# Reading a nanobody interface with PagR, one mutant at a time

The target is the transcriptional repressor PagR from Peptoniphilus.

Target sequence: MKKKIDKLENTAELLKVMAHPIRLRIVKNLIDNGPANVGSMQAKFHIPQPTVSSHLGKLRRAGILIANRNGTEIYYKVENEFILRLAKTLFKN

Starting nanobody, numbered sequentially rather than by an antibody scheme: EVQLVESGGGLVQPGGSLRLSCAASGFTINEYDVIGWVRRAPGKGEELVARLVLLIGSTSYADSVKGRFTISADISKNTAYLQMNSLRVEDTAVYYCAKGSIFQVIGIGYFQYWGQGTLVTVSS

Computed backbone of the complex, before any changes:
């Protein structure tokens, strides 16, 4: 019972954080095009870098994305298994 | 032993069609894989002509082939395909199947496994 309730609370939090058009675009882009840095996503989305960075922070803190340093750049990728399975439903086609 | 083996290349007249196959052996193609078709034409570098992200079924094509080529995969047959229609002389190249993953940068320098290539010649 408690373990099932904790899972639902965690799932609800992940869904809440996913529920934003820019965050959905970020997640879809990282699946479609692989790991990416802030600059490449800013350029692709035509959205100010501070806005993209803010949404990346929310996704990272929620455990949806991880950040890896590669040289002087930080690259983000999606490795969360629940999010990958959800993306299959949300973004197929 | 991990292998990708392309087949279906050959000589075809302009306007014709070919279907390339890429059979995987030694591993199973799965939903986290990215499949690419890369070609190398005489005197040119490598061009990523098509890629497929299996997880969400999304595809991308080089402008030079868009509307004429279609990438697909059949996980149950462990095989990827490139359908090439309305072929032109400039499509003459060696075509390579390549595999990467959504967890790595997608591009020619990042594919982990490559086939040996199959020659496509478009000529009268």
């Amino acid at each position: 019972m408690k373990k099932k309730i904790d899972k639902l609370e965690n799932t609800a939090e992940l869904l809440k954080v996913m529920a934003h058009p820019i965050r959905l675009r970020i997640v879809k882009n990282l699946i479609d095009n692989g790991p990416a840095n802030v600059g490449s996503m800013q350029a692709k989305f035509h959205i100010p870098q501070p806005t993209v960075s803010s949404h990346l922070g929310k996704l990272r803190r929620a455990g949806i994305l991880i950040a890896n340093r590669n040289g002087t750049e930080i690259y983000y990728k999606v490795e969360n298994e629940f999010i990958l399975r959800l993306a299959k439903t949300l973004f197929k086609n | 032993e991990v292998q990708l083996v392309e087949s279906g290349g050959g000589l075809v007249q302009p306007g014709g069609s070919l279907r390339l196959s890429c059979a995987a052996s030694g591993f199973t193609i799965n939903e986290y894989d990215v499949i690419g078709w890369v070609r190398r034409a005489p005197g040119k570098g490598e061009e990523l002509v098509a890629r497929l992200v299996l997880l969400i079924g999304s595809t991308s094509y080089a402008d030079s082939v868009k509307g004429r080529f279609t990438i697909s995969a059949d996980i149950s047959k462990n095989t990827a395909y490139l359908q090439m229609n309305s072929l032109r002389v400039e499509d003459t190249a060696v075509y390579y199947c390549a595999k990467g993953s959504i967890f790595q940068v997608i591009g020619i320098g990042y594919f982990q496994y490559w086939g040996q290539g199959t020659l496509v010649t478009v000529s009268s």

The structures here are computed, not measured, so read every effect on binding as a prediction.

## CDR2 beside the target's Ile31 and Asp32

The first mutant carries S58M. In the starting design, our initial baseline, Ser58 of CDR2 forms a hydrogen bond with the target's Asp32. With methionine there, binding drops sharply, per the model. The mutant cannot be placed reliably on the target, so there are no new contacts to read. A likely reason is that a small hydroxyl suits the aspartate, whereas methionine needs more room and cannot donate that bond. Ser58 stays.

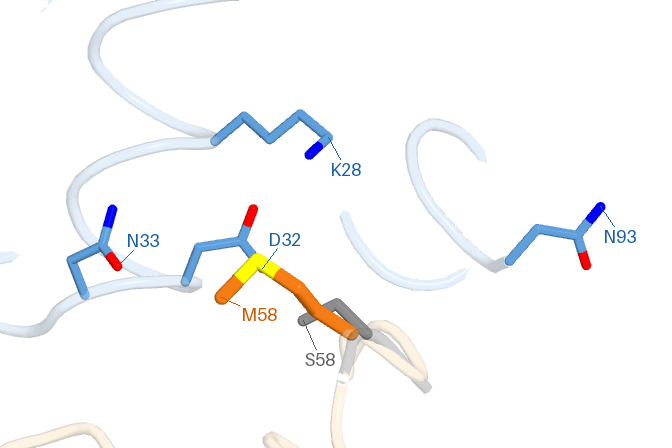
S58M laid onto the earlier design's pose, with the old side chain in gray, the new one in orange, and the target's Lys28, Asp32, Asn33 and Asn93 in blue. Throughout, dashed lines are the polar contacts of just the one model drawn; a bond that most other predictions lack is treated as absent in the text.

Next comes I56L, in the same loop. Ile56 rests against the target's Ile31 and Phe91, and its backbone hydrogen-bonds to the backbone of target Asn93. Predicted affinity turns out higher. Leu56 keeps both hydrophobic partners and adds the target's Ala87, although the backbone bond is absent from this model. Leucine branches one carbon farther from the backbone than isoleucine, which probably lets it fill this nonpolar patch better. I56L joins the baseline.

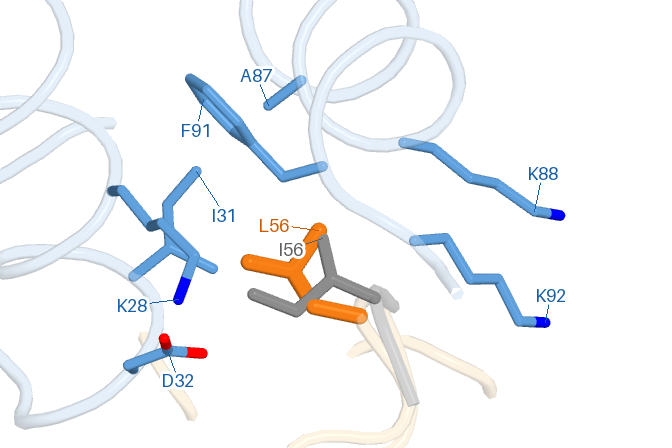
I56L among target residues including Ile31, Ala87 and Phe91.

## CDR1 facing the target's Glu81 and Leu84

Y32L changes a CDR1 tyrosine that hydrogen-bonds to the target's Glu81 and lies against its Leu84. The mutation is predicted to be unfavorable for binding. Leu32 makes no lasting contact with the target, though the binder's neighboring Glu31 now leans on target Lys88. Leucine is shorter and has no hydroxyl, so it apparently does neither of the tyrosine's jobs. The baseline keeps Tyr32.

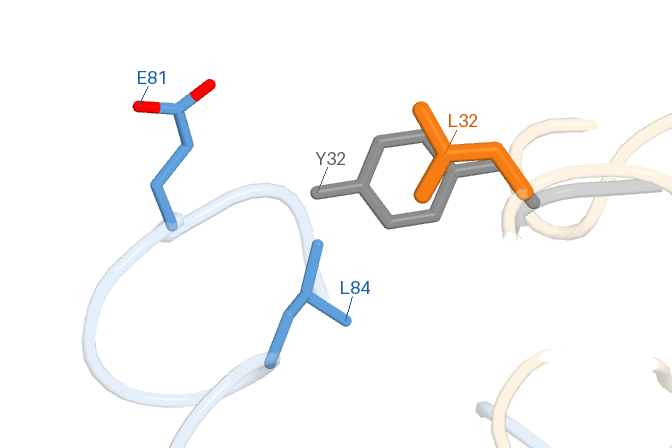
Y32L beside the target's Glu81 and Leu84.

The following mutant pairs Y32R with L54Q. Tyr32 engages the target's Glu81 and Leu84, while Leu54 in CDR2 only grazes target Lys92. Relative to the baseline, modeled binding deteriorates greatly, and no dependable arrangement of the complex emerges. Arginine could in principle pair with a glutamate, but with two simultaneous changes and no contacts to inspect, the loss cannot be assigned to either mutation. Neither is kept.

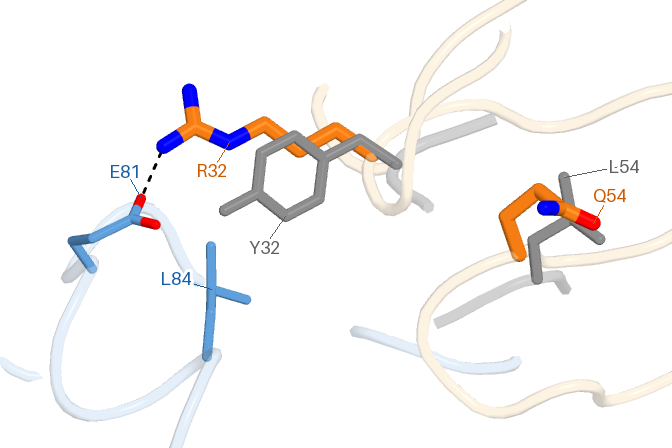
The Y32R and L54Q mutant, with the target's Glu81 and Leu84.

Y32P replaces the same tyrosine, the partner of target Glu81 and Leu84, with proline. The predicted outcome is a loss of affinity. As with leucine, position 32 no longer holds on to the target, and the binder's Glu31 settles against target Lys88. Proline also restricts the backbone, but the resemblance to Y32L suggests that the missing side-chain contacts are explanation enough. The baseline is unchanged.

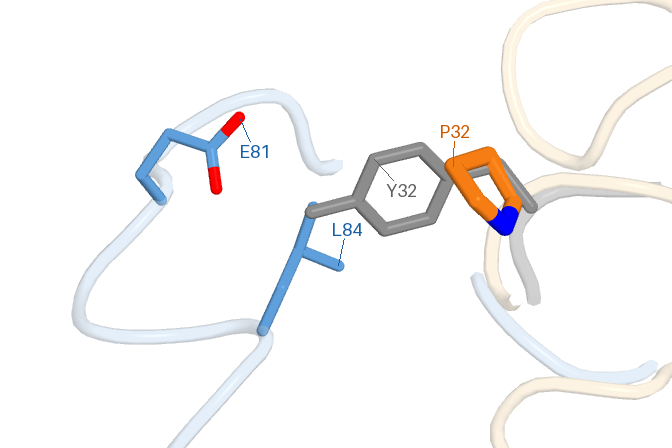
Y32P beside the target's Glu81 and Leu84.

## CDR3 and the edges of the interface

V105Y puts a large aromatic residue in CDR3, where Val105 only brushes the target's Pro35. Binding holds about steady, per the model. Tyr105 lies against Pro35 and also reaches the target's Tyr75, so added contact does not automatically bring a predicted gain. Perhaps the cost of immobilizing a larger side chain cancels the benefit. The mutation is not carried forward.

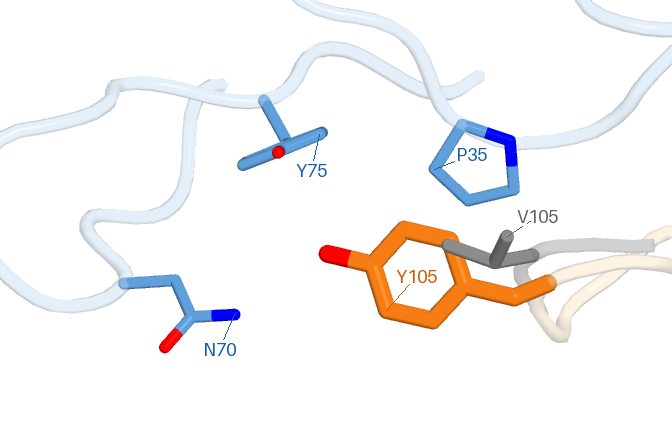
V105Y with the target's Pro35, Asn70 and Tyr75.

L56Y and F103L come together. Leu56 sits against the target's Ile31, Ala87 and Phe91, and Phe103 of CDR3 against its Glu79 and Leu84. Computed affinity turns out much lower, and the model finds no convincing placement for the nanobody. Tyrosine may crowd the patch that leucine fits, and leucine may cover too little of the surface under the phenylalanine ring. This mutant cannot separate those possibilities, and both mutations are dropped.

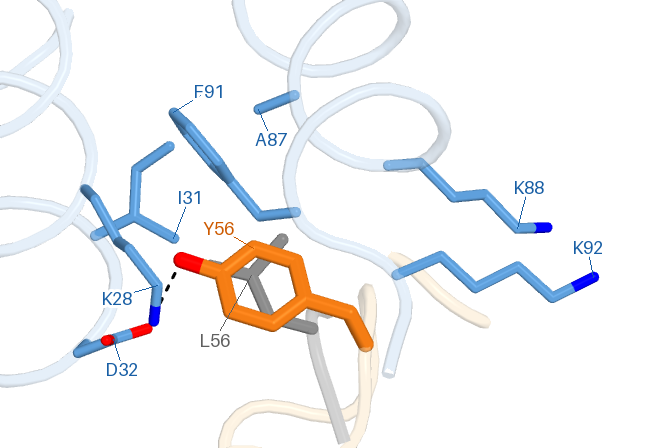
L56Y among target residues including Ile31, Ala87 and Phe91.

Another pair is N30S with L54I. Asn30 in CDR1 has no persistent partner on the target, and Leu54 makes only glancing contact with target Lys92. Together the mutations are predicted to be favorable for binding. Ser30 remains free of the target, and Ile54 still just grazes Lys92. Nearby, the binder's Glu31 gains packing against target Lys88, while its Leu55 loses contact with target Ile31. These shifts do not clearly explain the gain. An effect on loop shape is possible, but neither mutation can be credited alone. Both enter the baseline alongside I56L.

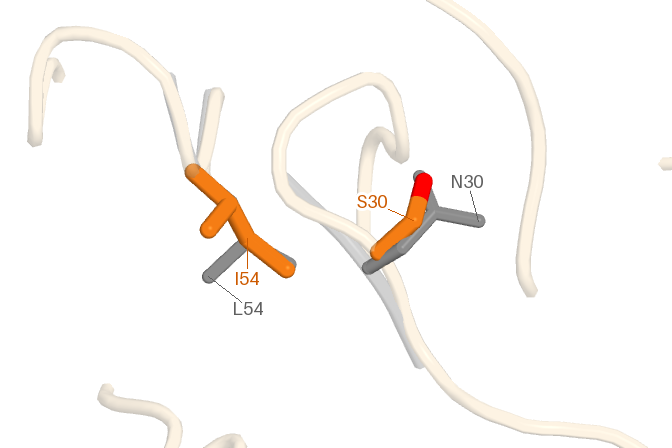
L54I and N30S, with no target residue close enough to be drawn.

## The aromatic residues around the target's Leu84

F103L now appears alone. In this baseline, Phe103 covers the target's Glu79 and Leu84 and makes a backbone hydrogen bond to its Lys77. By comparison, the mutant's predicted binding deteriorates severely. Leu103 retains only Leu84, and the binder's Ile106 loses its contact with target Asn33. The broad ring seems both to supply contact surface and to position the rest of CDR3, so Phe103 stays. This mutation might have sufficed to sink the earlier pair with L56Y, leaving the effect of that tyrosine unknown.

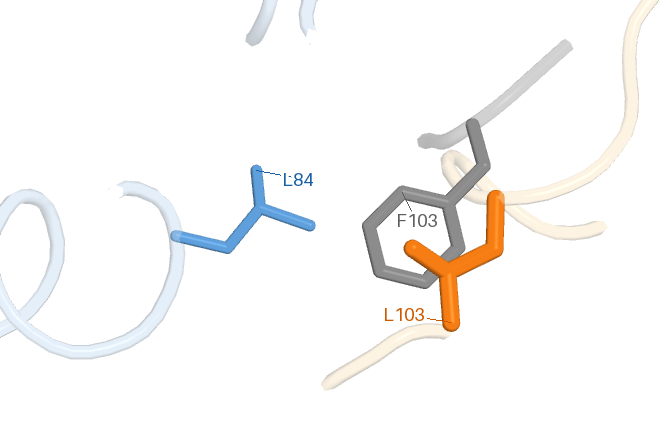
F103L near the target's Leu84, with the old binder laid onto the new pose.

Y32L returns on the updated baseline, where Tyr32 hydrogen-bonds to the target's Glu81 and presses against both Glu81 and Leu84. The prediction is again a loss of affinity. Leu32 manages only a faint touch on Leu84 and none on Glu81. Seeing this in two backgrounds supports the inference that hydrophobic character alone is insufficient at position 32. Tyr32 is retained.

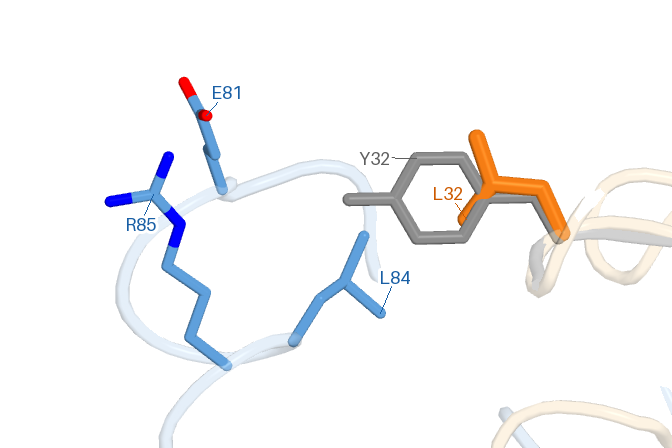
Y32L with the target's Glu81, Leu84 and Arg85.

## CDR2 against the target's helices

V53I adds one carbon to a binder valine that nestles against the target's Ile31 and Asp32. Binding falls steeply, per the model, and no trustworthy bound structure results. Both side chains are nonpolar and branch next to the backbone, so size is the likely issue: the space may fit valine with nothing to spare. Val53 stays.

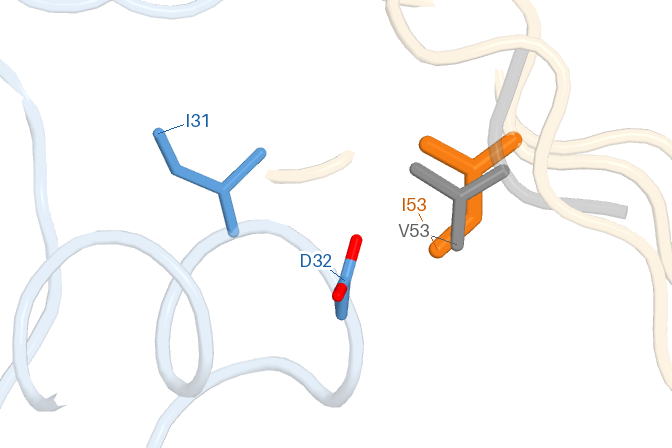
V53I beside the target's Ile31 and Asp32.

L55N alters a binder leucine that lies across the target's Leu84 and Lys88. Predicted affinity turns out far lower, and the mutant's position on the target is uncertain. Lysine has a long hydrocarbon stem beneath its charge, so it can form a greasy surface together with Leu84. Asparagine's polar amide would probably give up water there with little in return. Leu55 remains.

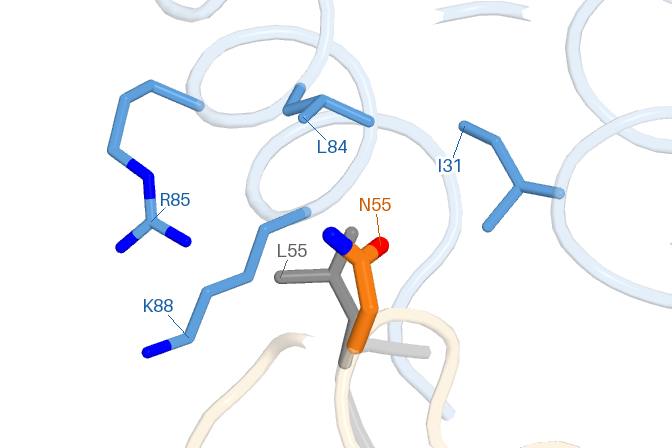
L55N laid onto the earlier design's pose, with the target's Ile31, Leu84, Arg85 and Lys88.

## CDR3 near the target's Pro35, and the charge on CDR1

V105P revisits the binder valine that lightly touches target Pro35. The mutation is computed to be favorable for binding. Pro105 itself makes equally little contact, but the binder's Ile102 now packs against target Ile31. Proline limits backbone motion, so it may hold CDR3 in a shape that seats Ile102 better. An indirect effect would also fit V105Y, where extra direct contact brought no predicted gain. V105P joins the baseline.

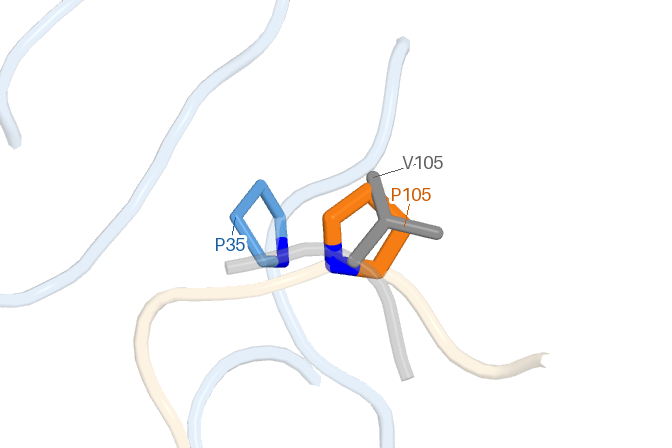
V105P beside the target's Pro35.

E31L and I102V change two loops at once. The binder's Glu31 forms salt bridges with target Arg85 and Lys88 and lies along the lysine, while Ile102 contacts target Ile31 and Leu84. Relative to the baseline, modeled binding deteriorates. Leu31 still rests on Lys88 but cannot form salt bridges, and Val102 merely skims the target's Leu30, Ile31, Gly34 and Pro35. Lost charge pairing, looser packing or both could be responsible. Neither mutation is adopted.

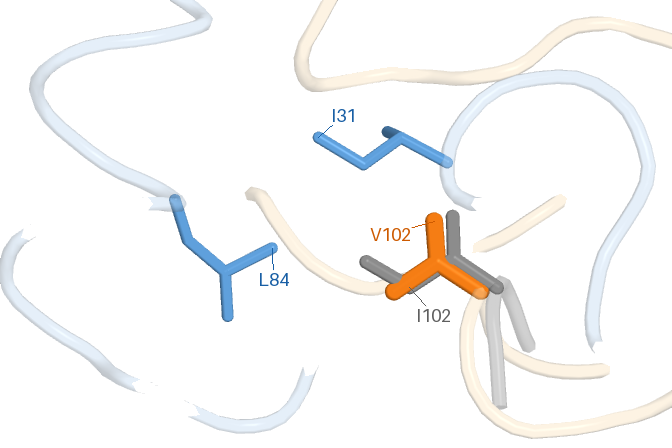
I102V with the target's Ile31 and Leu84.

## The patch around the target's Ala87 and Phe91

L56E introduces a charge into CDR2. In the current baseline, Leu56 contacts the target's Ile31, Ala87 and Phe91 and shows the backbone hydrogen bond to target Asn93. The predicted outcome is a large loss of affinity, with no well-defined complex. Burying a carboxylate among nonpolar side chains is costly, and the target's nearby Asp32 may add repulsion. The mutation is discarded.

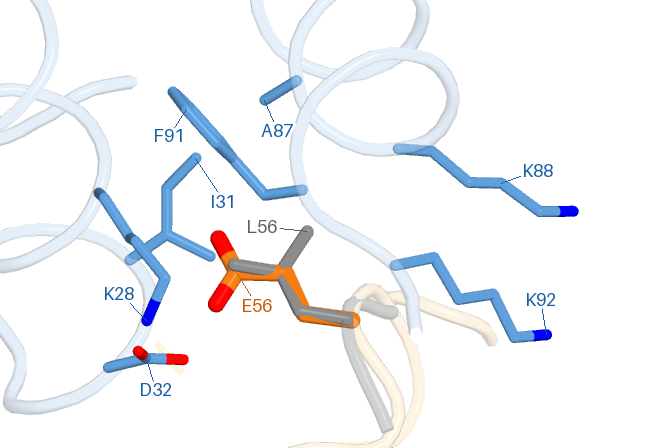
L56E laid onto the earlier design's pose, among target residues including Ile31, Asp32, Ala87 and Phe91.

L56I restores the starting residue in place of the leucine that touches target Ile31, Ala87, Phe91 and Asn93. Binding drops, per the model. Ile56 keeps Ile31 and Phe91 and picks up target Asp32, but loses Ala87 and the backbone bond. The binder's Ile102 also slips off target Ile31. The swap has now been run in both directions, and each time the favored residue is leucine, the one that reaches Ala87. That points to side-chain shape, and Leu56 stays.

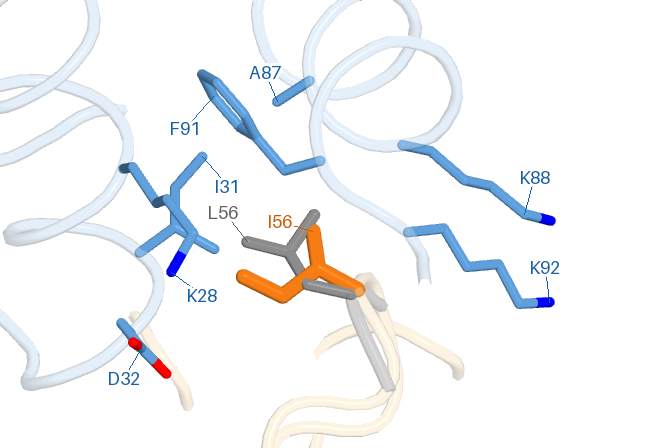
L56I among target residues including Ile31, Asp32, Ala87 and Phe91.

## CDR1 at the target's Glu81

Y32K substitutes lysine for the binder tyrosine that hydrogen-bonds to target Glu81 and lies against Glu81 and Leu84. Predicted affinity turns out essentially unchanged. Lys32 forms a salt bridge with Glu81, which seems to make up for the lost ring contacts. Set beside leucine and proline, this suggests that a polar link to Glu81 is what matters here. It also cautions against blaming positive charge alone for the result of Y32R with L54Q. The baseline keeps Tyr32.

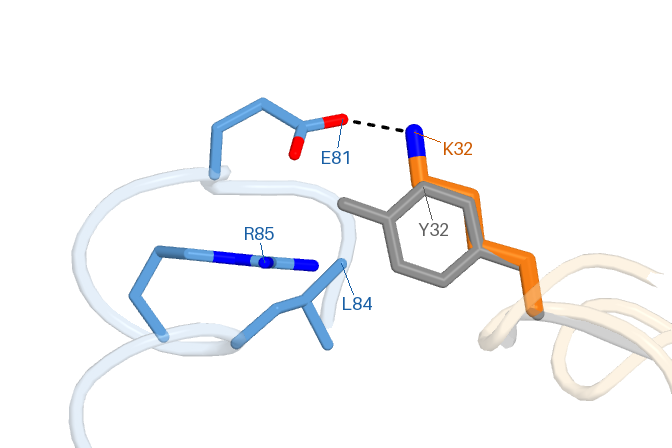
Y32K with the target's Glu81, Leu84 and Arg85.

## The whole interface

The best design overall carries N30S, L54I, I56L and V105P. It is predicted to bind far better than the start, and its interface is modeled with confidence.

Final sequence: EVQLVESGGGLVQPGGSLRLSCAASGFTISEYDVIGWVRRAPGKGEELVARLVILLGSTSYADSVKGRFTISADISKNTAYLQMNSLRVEDTAVYYCAKGSIFQPIGIGYFQYWGQGTLVTVSS

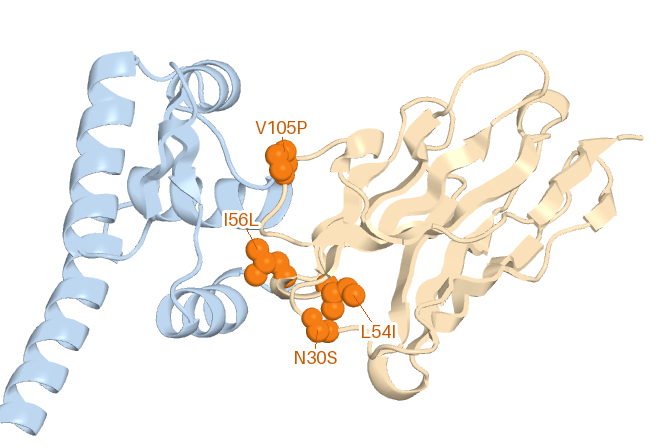
The final complex, with the target in pale blue, the binder in pale orange, and the side chains that differ from the start as orange spheres.

The predictions favor a binder that covers the target's Ile31, Leu84, Ala87 and Phe91 with closely fitted nonpolar side chains. On the binder, that means leucine at 55, leucine in preference to isoleucine at 56, and the phenylalanine ring at 103, with a compact valine at 53 against target Asp32. Ile102 also belongs to this surface, although it is never varied alone.

Around that core, the favored designs match the target's polar groups. The binder's Ser58 offers a hydroxyl to target Asp32, and either tyrosine or lysine at binder position 32 engages target Glu81. The binder's Glu31 pairs with target Arg85 and Lys88, though its separate contribution is unresolved. Two binder residues are never varied: Arg51, which hydrogen-bonds to target Asn33 and the backbone of Asp32, and Ile106, which rests on Asn33. At the edge, the predictions favor proline at 105 and the combination of Ser30 and Ile54, possibly through loop shape.

The changes to avoid, by these predictions, are polar or charged replacements like Asn55 and Glu56, extra bulk like Ile53 and Met58, leucine in place of the ring at 103, and side chains at 32 that cannot bond to the target's Glu81.